Editing a nanobody against ribosomal protein bS6

The target is bS6, a protein of the small subunit of the bacterial ribosome. Its site here consists of one face of a helix and a neighbouring strand.

Target sequence: MRKYEVLFIANPDIDEDSLNGVIEKISGWIQASGGVVEKVENWGKKRLTYRIQKQRDGQYVLITANMEPSATKELSNNLRFVESIIRSMITLVEE

Starting nanobody (VHH): EVQLVESGGGVVQPGGSLRLSCVASRITVSKHYMAWYRQTPGNQRDWLATIYVRGLLQYADSVKGRFTVSRDNAKNTVYLQMNSLRPEDTALYYCRDLTGGYWGQGTLVTVSS

Predicted structure:
């Protein structure tokens, strides 16, 4: 198990219920792989300059989770098919 | 400040049941991802269960089928129903707000004959 940050940007017009549905879908995939969600941060329309060099409009959510490294590729592939996600990235949290 | 206050801990015989409560202030539990953890001396806190905003429930394998997480939005309270308790369930139990990152102070559960 390693600690990862799953950042995703959803459509700017997504409603709160639909956004929580996306969060719960991702969390379900993490658990199905044997992982555990440790934190869910809804940043709203704030922009992350230190991790994303080009800003995008949208709803920003950071999920912090413990996952097996082998599960991150499958999660990344699954995220590509979520129609309300504009962009996503999975980053290993050092130390 | 956000406060999470656990209660309902106590001493119970093996096979018994307890219901833990976590009363939250300055957050709305129905809009946050809420979880239960437990800790034995000298060990890290172990995740037990999470209740999601839309009602998805997730459990650690060690408690699945024995523990149930729920909430009462009118009372701004999250519950952990613990059934079929075993001596290895003896621990300090914590409520956590996964959205804000806050912890409660814990309630002690002791399972012994």

All structures and binding outcomes here are computed predictions, and none is measured. Residues are numbered sequentially along each chain, not by an antibody scheme. On the target, the helical part of the site spans Asp17 to Gln31, and the strand part Val36 to Asn42. Every edit is made to the reference, meaning the best nanobody so far.

Q: Round 1 makes Arg54Glu and Tyr59Arg in CDR2. Arg54 lies along the target helix and forms a salt bridge with its Asp17, while Tyr59 grazes target Gln31. What happens?

A: The design ranks far worse and is dropped. It has no reliable placement, but glutamate near the acidic Asp17 and Glu24 of the target would plausibly be repelled. Neither edit is tested alone.

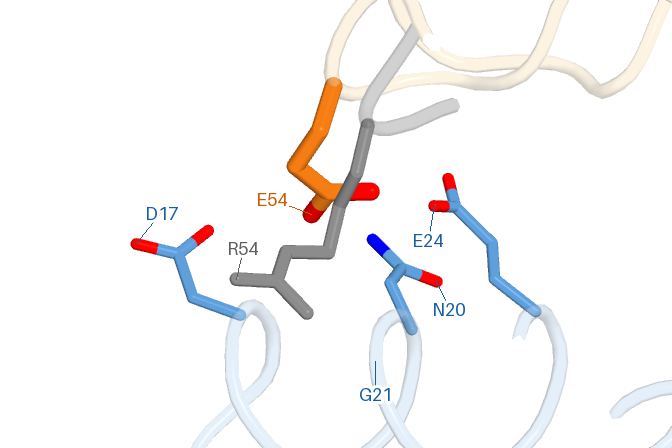
Arg54Glu beside target Asp17, Asn20, Gly21 and Glu24, with the old side chain gray, the new one orange and target residues blue. Only one of the repeated predictions is pictured each time, with dashes for its possible hydrogen bonds; the discussion ignores those that don't recur across predictions.

Q: Round 2 makes Tyr52Thr and Leu56Met. Both old residues rest on target Glu24, and Tyr52 also on Ser27. How does the pair fare?

A: Predicted affinity increases, and this becomes the reference. Thr52 hydrogen-bonds to Glu24 and Met56 lies against it, while binder Tyr33 loses its bond to target Asn20. Either edit could be responsible.

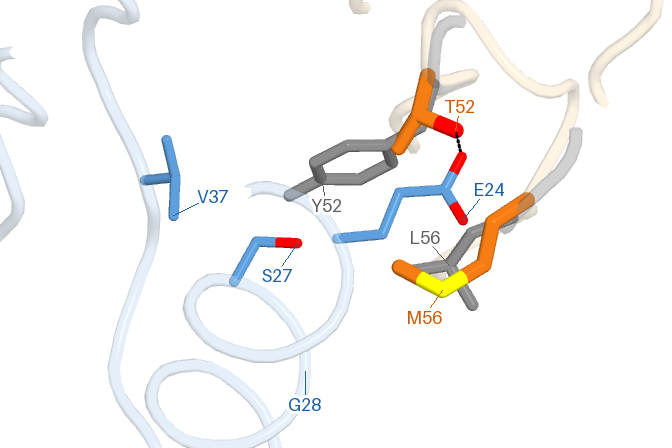
Tyr52Thr and Leu56Met with target Glu24, Ser27, Gly28 and Val37.

Q: Round 3 makes Thr99Asn in CDR3, where threonine only brushes target Lys39, Val40 and Glu41. What follows?

A: It ranks better and is kept. Asn99 hydrogen-bonds to the backbone of Val40, probably because its amide reaches farther than threonine's hydroxyl.

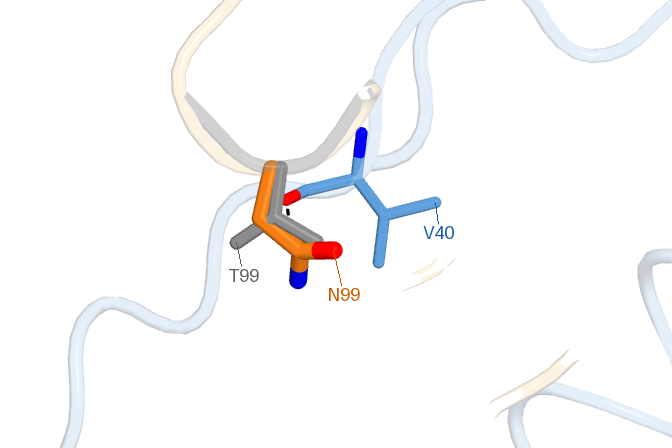
Thr99Asn with target Val40.

Q: Round 4 makes Met56Arg, replacing a side chain that leans on target Glu24. What is the effect?

A: Predicted affinity decreases sharply, so Met56 stays. Despite its opposite charge, arginine hardly meets Glu24, and binder Gln58 loses its packing against target Gln31. The lost packing may explain the drop.

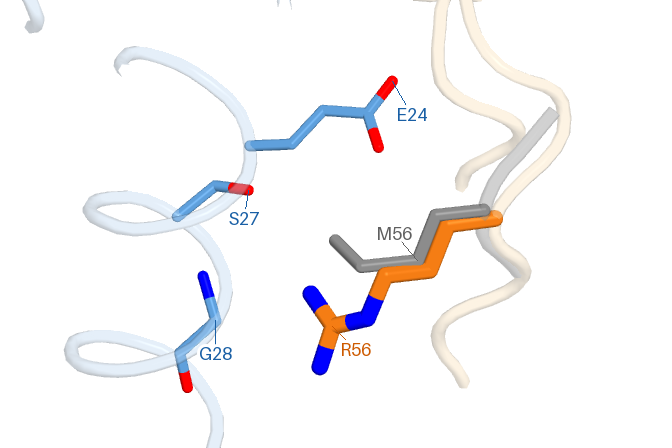
Met56Arg with target Glu24, Ser27 and Gly28.

Q: Round 5 makes Thr52Tyr, removing the threonine that bonds to target Glu24. How does it rank?

A: About the same, and the reference stands. The ring covers Glu24 and Ser27, apparently a fair exchange for the bond. This hints that Met56 supplies the gain in round 2.

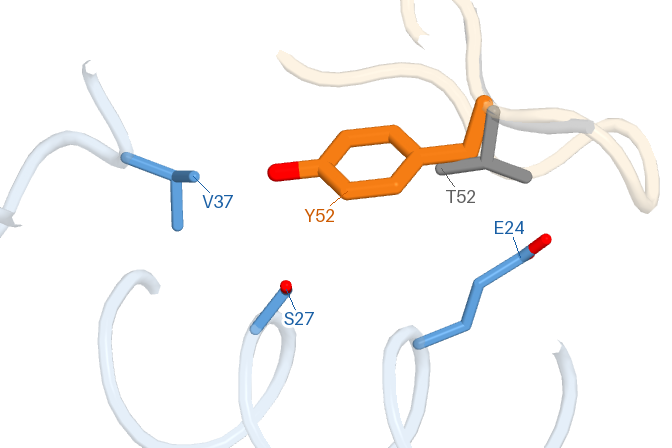
Thr52Tyr with target Glu24, Ser27 and Val37.

Q: Round 6 combines Tyr33Asn with Met56Arg. Tyr33, in CDR1, touches target Ile23 and Val40 and bonds to the backbone of Glu24, the residue Met56 rests on. What results?

A: The pair ranks far worse and is discarded. No trustworthy complex emerges, though Arg56, already costly alone, is a likely contributor.

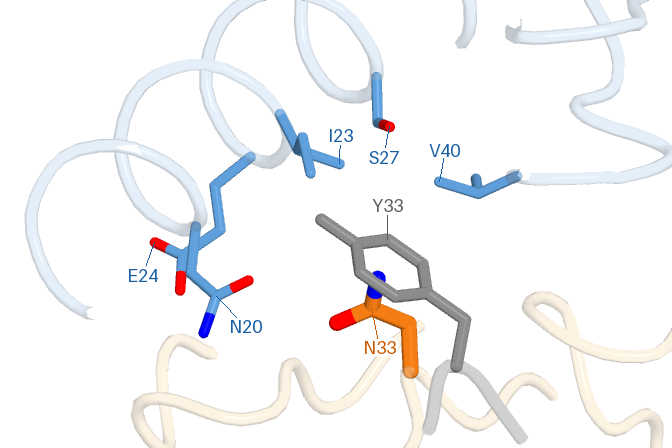
Tyr33Asn with target Asn20, Ile23, Glu24, Ser27 and Val40.

Q: Round 7 pairs Met56Arg with Gln58Phe. Met56 contacts target Glu24, while Gln58 bonds to target Ser27 and touches Gln31. What happens?

A: Predicted affinity is essentially unchanged, and the reference stays. Arg56 now lies against Glu24, and Phe58 spreads over target Ser27, Gly28 and Gln31. The ring's broad contact seems to offset the cost of arginine.

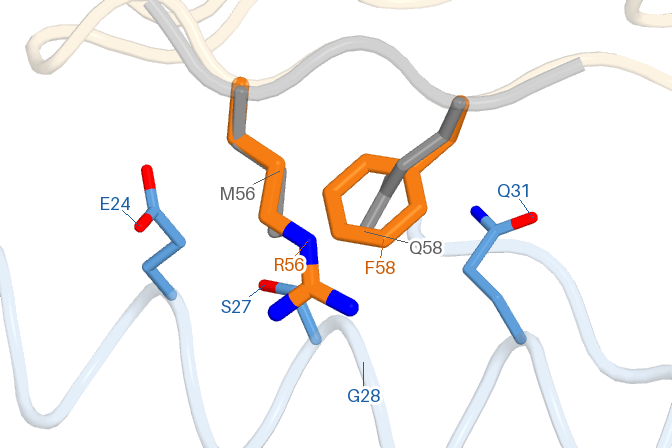
Met56Arg and Gln58Phe with target Glu24, Ser27, Gly28 and Gln31.

Q: Round 8 makes Leu98Val in CDR3, at a residue bonded backbone to backbone with target Val40. Does the side chain matter?

A: The edit is expected to reduce affinity greatly, so Leu98 remains. Valine keeps the bond and touches target Lys39, so the contacts do not explain the loss.

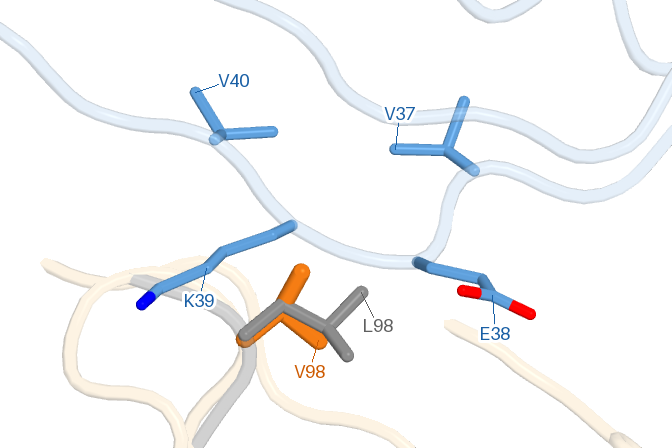
Leu98Val with target Val37, Glu38, Lys39 and Val40.

Q: Round 9 makes Arg54Lys. Arginine holds target Asp17 by a salt bridge and a bond to its backbone, and touches Asn20 and Gly21. How does lysine compare?

A: It ranks worse and is set aside. Lysine contacts target Asn20, Gly21 and Glu24 but loses both links to Asp17. Arginine's reach and forked tip appear to matter beyond its charge.

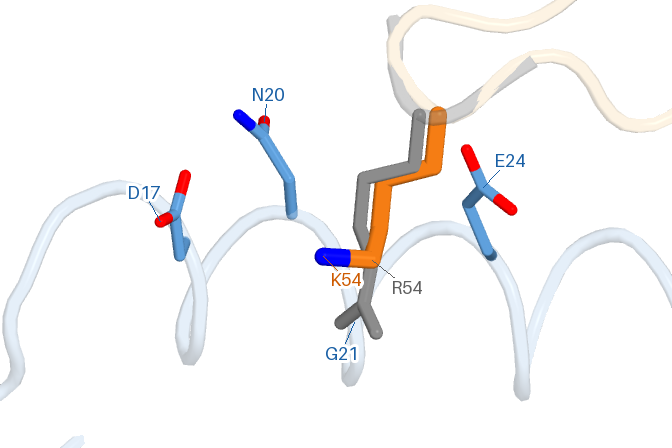
Arg54Lys with target Asp17, Asn20, Gly21 and Glu24.

Q: Round 10 joins Thr52Tyr and Met56Arg, changing two residues that contact target Glu24. What is the outcome?

A: Predicted affinity decreases, and neither edit is kept. Tyr52 covers Glu24 and Ser27, while Arg56 leaves Glu24 to bond with target Gln31. That bond seemingly cannot replace methionine's packing.

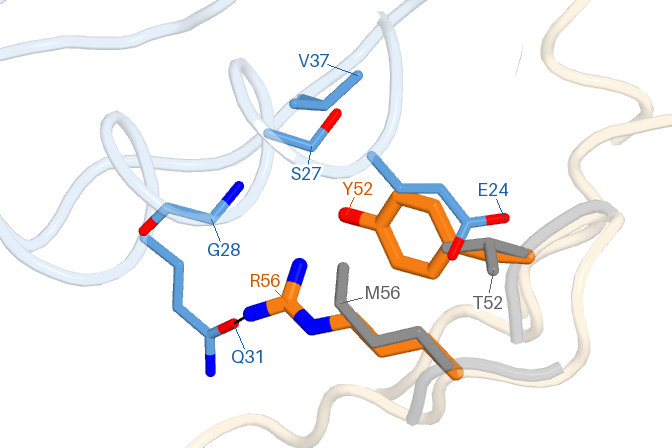
Thr52Tyr and Met56Arg with target Glu24, Ser27, Gly28, Gln31 and Val37.

Q: Round 11 makes Tyr33Asn and Thr52Tyr. Both old residues hydrogen-bond to target Glu24, and Tyr33 also meets Ile23 and Val40. How does this fare?

A: It ranks better and becomes the reference. Asn33 scarcely reaches the target, Tyr52 covers Glu24 and Ser27, and binder Arg54 and Met56 gain helix contacts, although Asn99 loses its bond. Since Thr52Tyr alone is neutral, Asn33 appears to help in this pairing, perhaps by leaving CDR2 room to settle.

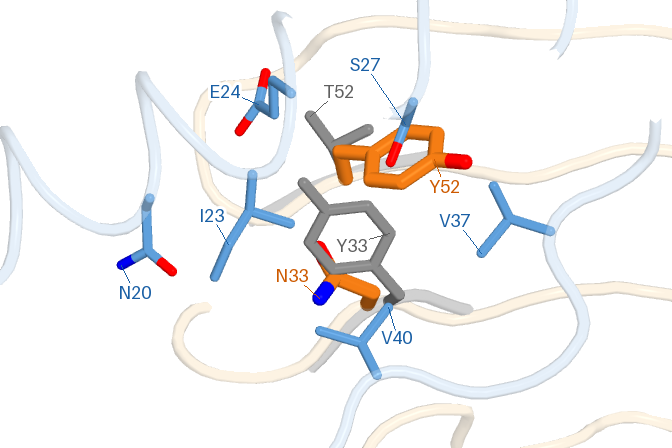
Tyr33Asn and Thr52Tyr with target Asn20, Ile23, Glu24, Ser27, Val37 and Val40.

Q: Round 12 makes Arg54Asn and Gly101Gln. Arg54 bridges to target Asp17, and Gly101 skims target Lys39. What follows?

A: Predicted affinity decreases steeply, leaving the reference in place. The binding position is uncertain. Short, neutral asparagine cannot form the salt bridge, though Gln101 may also contribute.

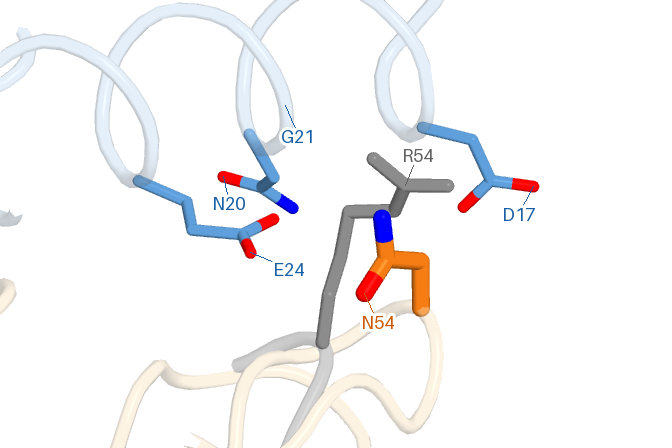
Arg54Asn with target Asp17, Asn20, Gly21 and Glu24.

Q: Round 13 makes Arg54Met and Gly55Pro. Arg54 runs along target Asp17, Asn20, Gly21 and Glu24, and Gly55 just grazes Glu24. How do they rank?

A: Far worse, and both edits are dropped. There is no dependable structure to inspect. Methionine lacks the charge and proline may distort the loop, but their effects cannot be separated.

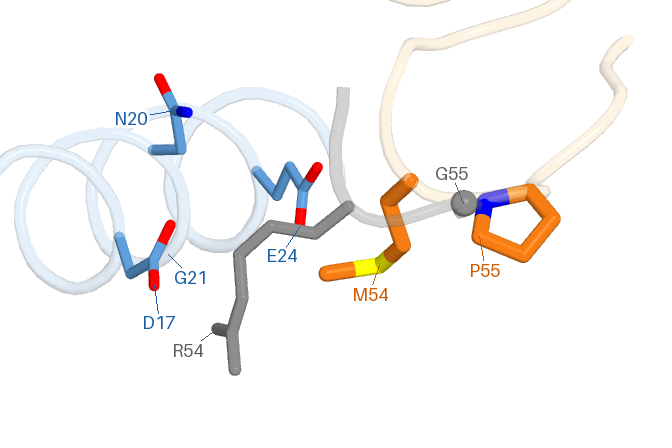
Arg54Met and Gly55Pro with target Asp17, Asn20, Gly21 and Glu24.

Q: Round 14 makes Arg54Pro and Tyr59Gln, replacing the partner of target Asp17 and a faint contact with target Gln31. What results?

A: The edits are expected to reduce affinity greatly and are not kept. Placement is again unreliable. Proline has neither a charge nor a backbone NH to donate, which could cost bonds to target Asp17 and Glu24. The role of Gln59 is unknown.

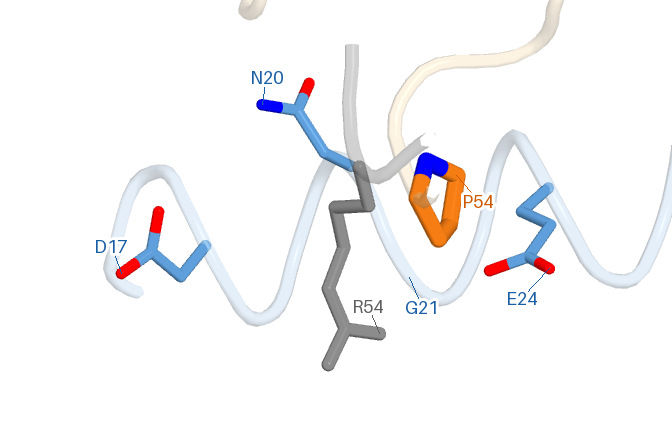
Arg54Pro with target Asp17, Asn20, Gly21 and Glu24.

Q: Round 15 makes Met56Tyr and Gln58Thr. Met56 covers target Glu24, Ser27 and Gly28, while Gln58 bonds to the Ser27 backbone and touches Gln31. What is the effect?

A: The ranking holds about level, and the reference is retained. Tyr56 rests on Glu24 and Gly28, and Thr58 on Gln31. Both positions lose hydrogen bonds, suggesting that packing can suffice here.

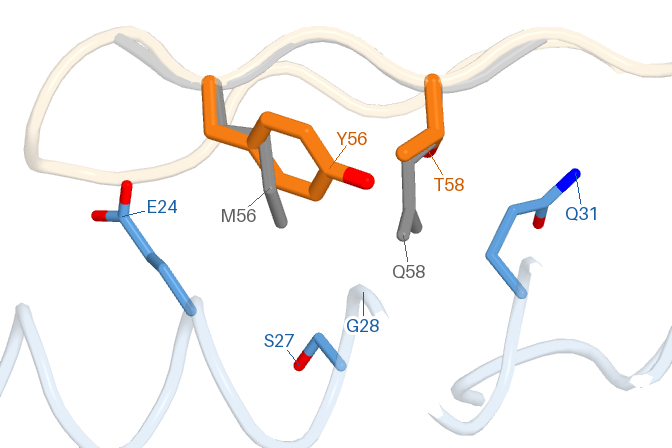
Met56Tyr and Gln58Thr with target Glu24, Ser27, Gly28 and Gln31.

Q: Round 16 makes Tyr52Phe and Arg96Trp. Tyr52 lies on target Glu24 and Ser27, and Arg96, in CDR3, bonds to the backbone of target Glu38. What happens?

A: The pair is expected to enhance affinity and becomes the reference. Phe52 preserves the ring's contacts, Trp96 keeps the bond and adds packing against target Lys39, and binder Leu98 gains contact with Val37 and Glu38. Fuller coverage of the strand is a plausible reason, though neither edit is isolated.

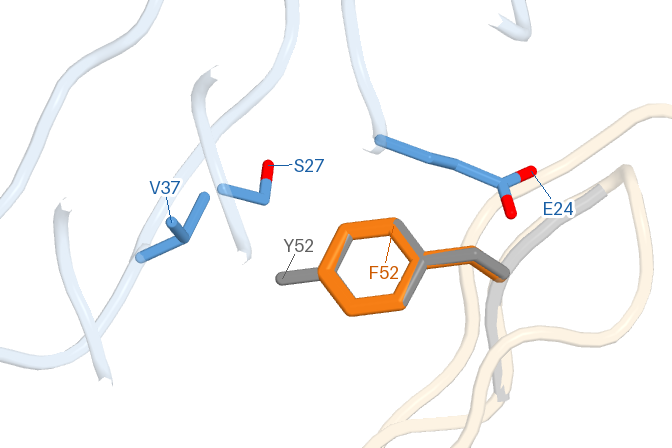
Tyr52Phe with target Glu24, Ser27 and Val37.

Q: Round 17 makes Asn33Lys, where asparagine has only marginal contact with target Val40. How does it fare?

A: It ranks far worse, so Asn33 stays. No convincing complex is predicted. A long, charged side chain may be hard to accommodate near the nonpolar Ile23 and Val40 of the target.

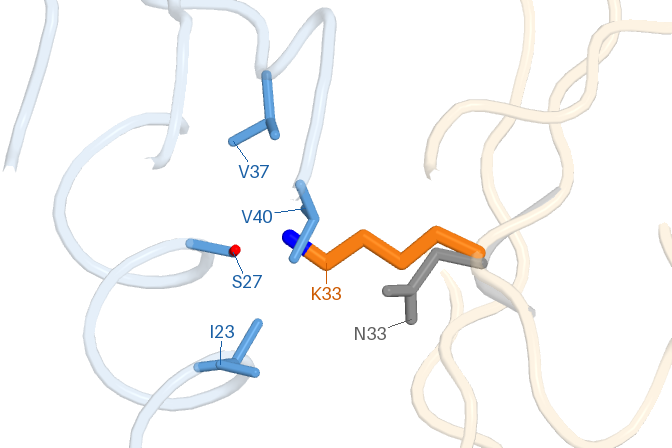
Asn33Lys laid onto the earlier design's pose, with target Ile23, Ser27, Val37 and Val40.

The best design is that of round 16. It carries Tyr33Asn, Tyr52Phe, Leu56Met, Arg96Trp and Thr99Asn, ranks far better than the start, and has a confidently predicted interface.

Final nanobody: EVQLVESGGGVVQPGGSLRLSCVASRITVSKHNMAWYRQTPGNQRDWLATIFVRGMLQYADSVKGRFTVSRDNAKNTVYLQMNSLRPEDTALYYCWDLNGGYWGQGTLVTVSS

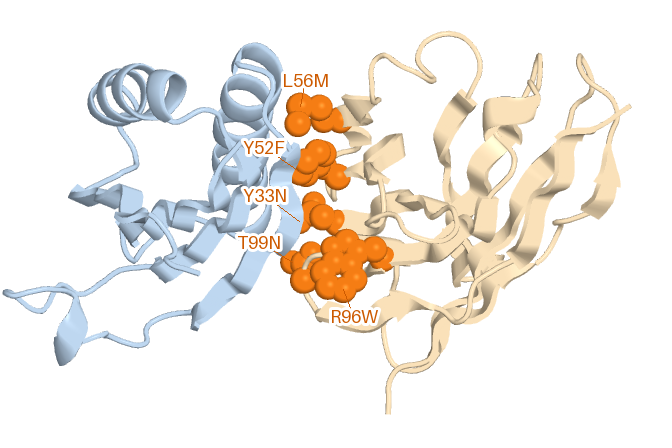
The final complex, with the target pale blue, the binder pale orange and side chains that differ from the start as orange spheres.

Along the target helix, the predictions favor a CDR2 with arginine at binder position 54 to reach target Asp17, and methionine at 56 to lie across Glu24, Ser27 and Gly28. Position 52 accepts an aromatic ring or threonine against Glu24, and position 58 tolerates several side chains that pack against target Gln31, at least in the pairings tried. Binder Val53 and Trp47, both untested, rest on target Asn20 and Val36 respectively.

Along the strand, the predictions favor binder Trp96, Leu98 and Asn99, which together combine packing with bonds to the backbone of target Glu38 and Val40. Nearby, they favor a small, neutral asparagine at 33 when 52 is aromatic. They weigh against replacing Arg54, even with lysine, and against valine at 98, lysine at 33, and arginine at 56 unless Phe58 accompanies it.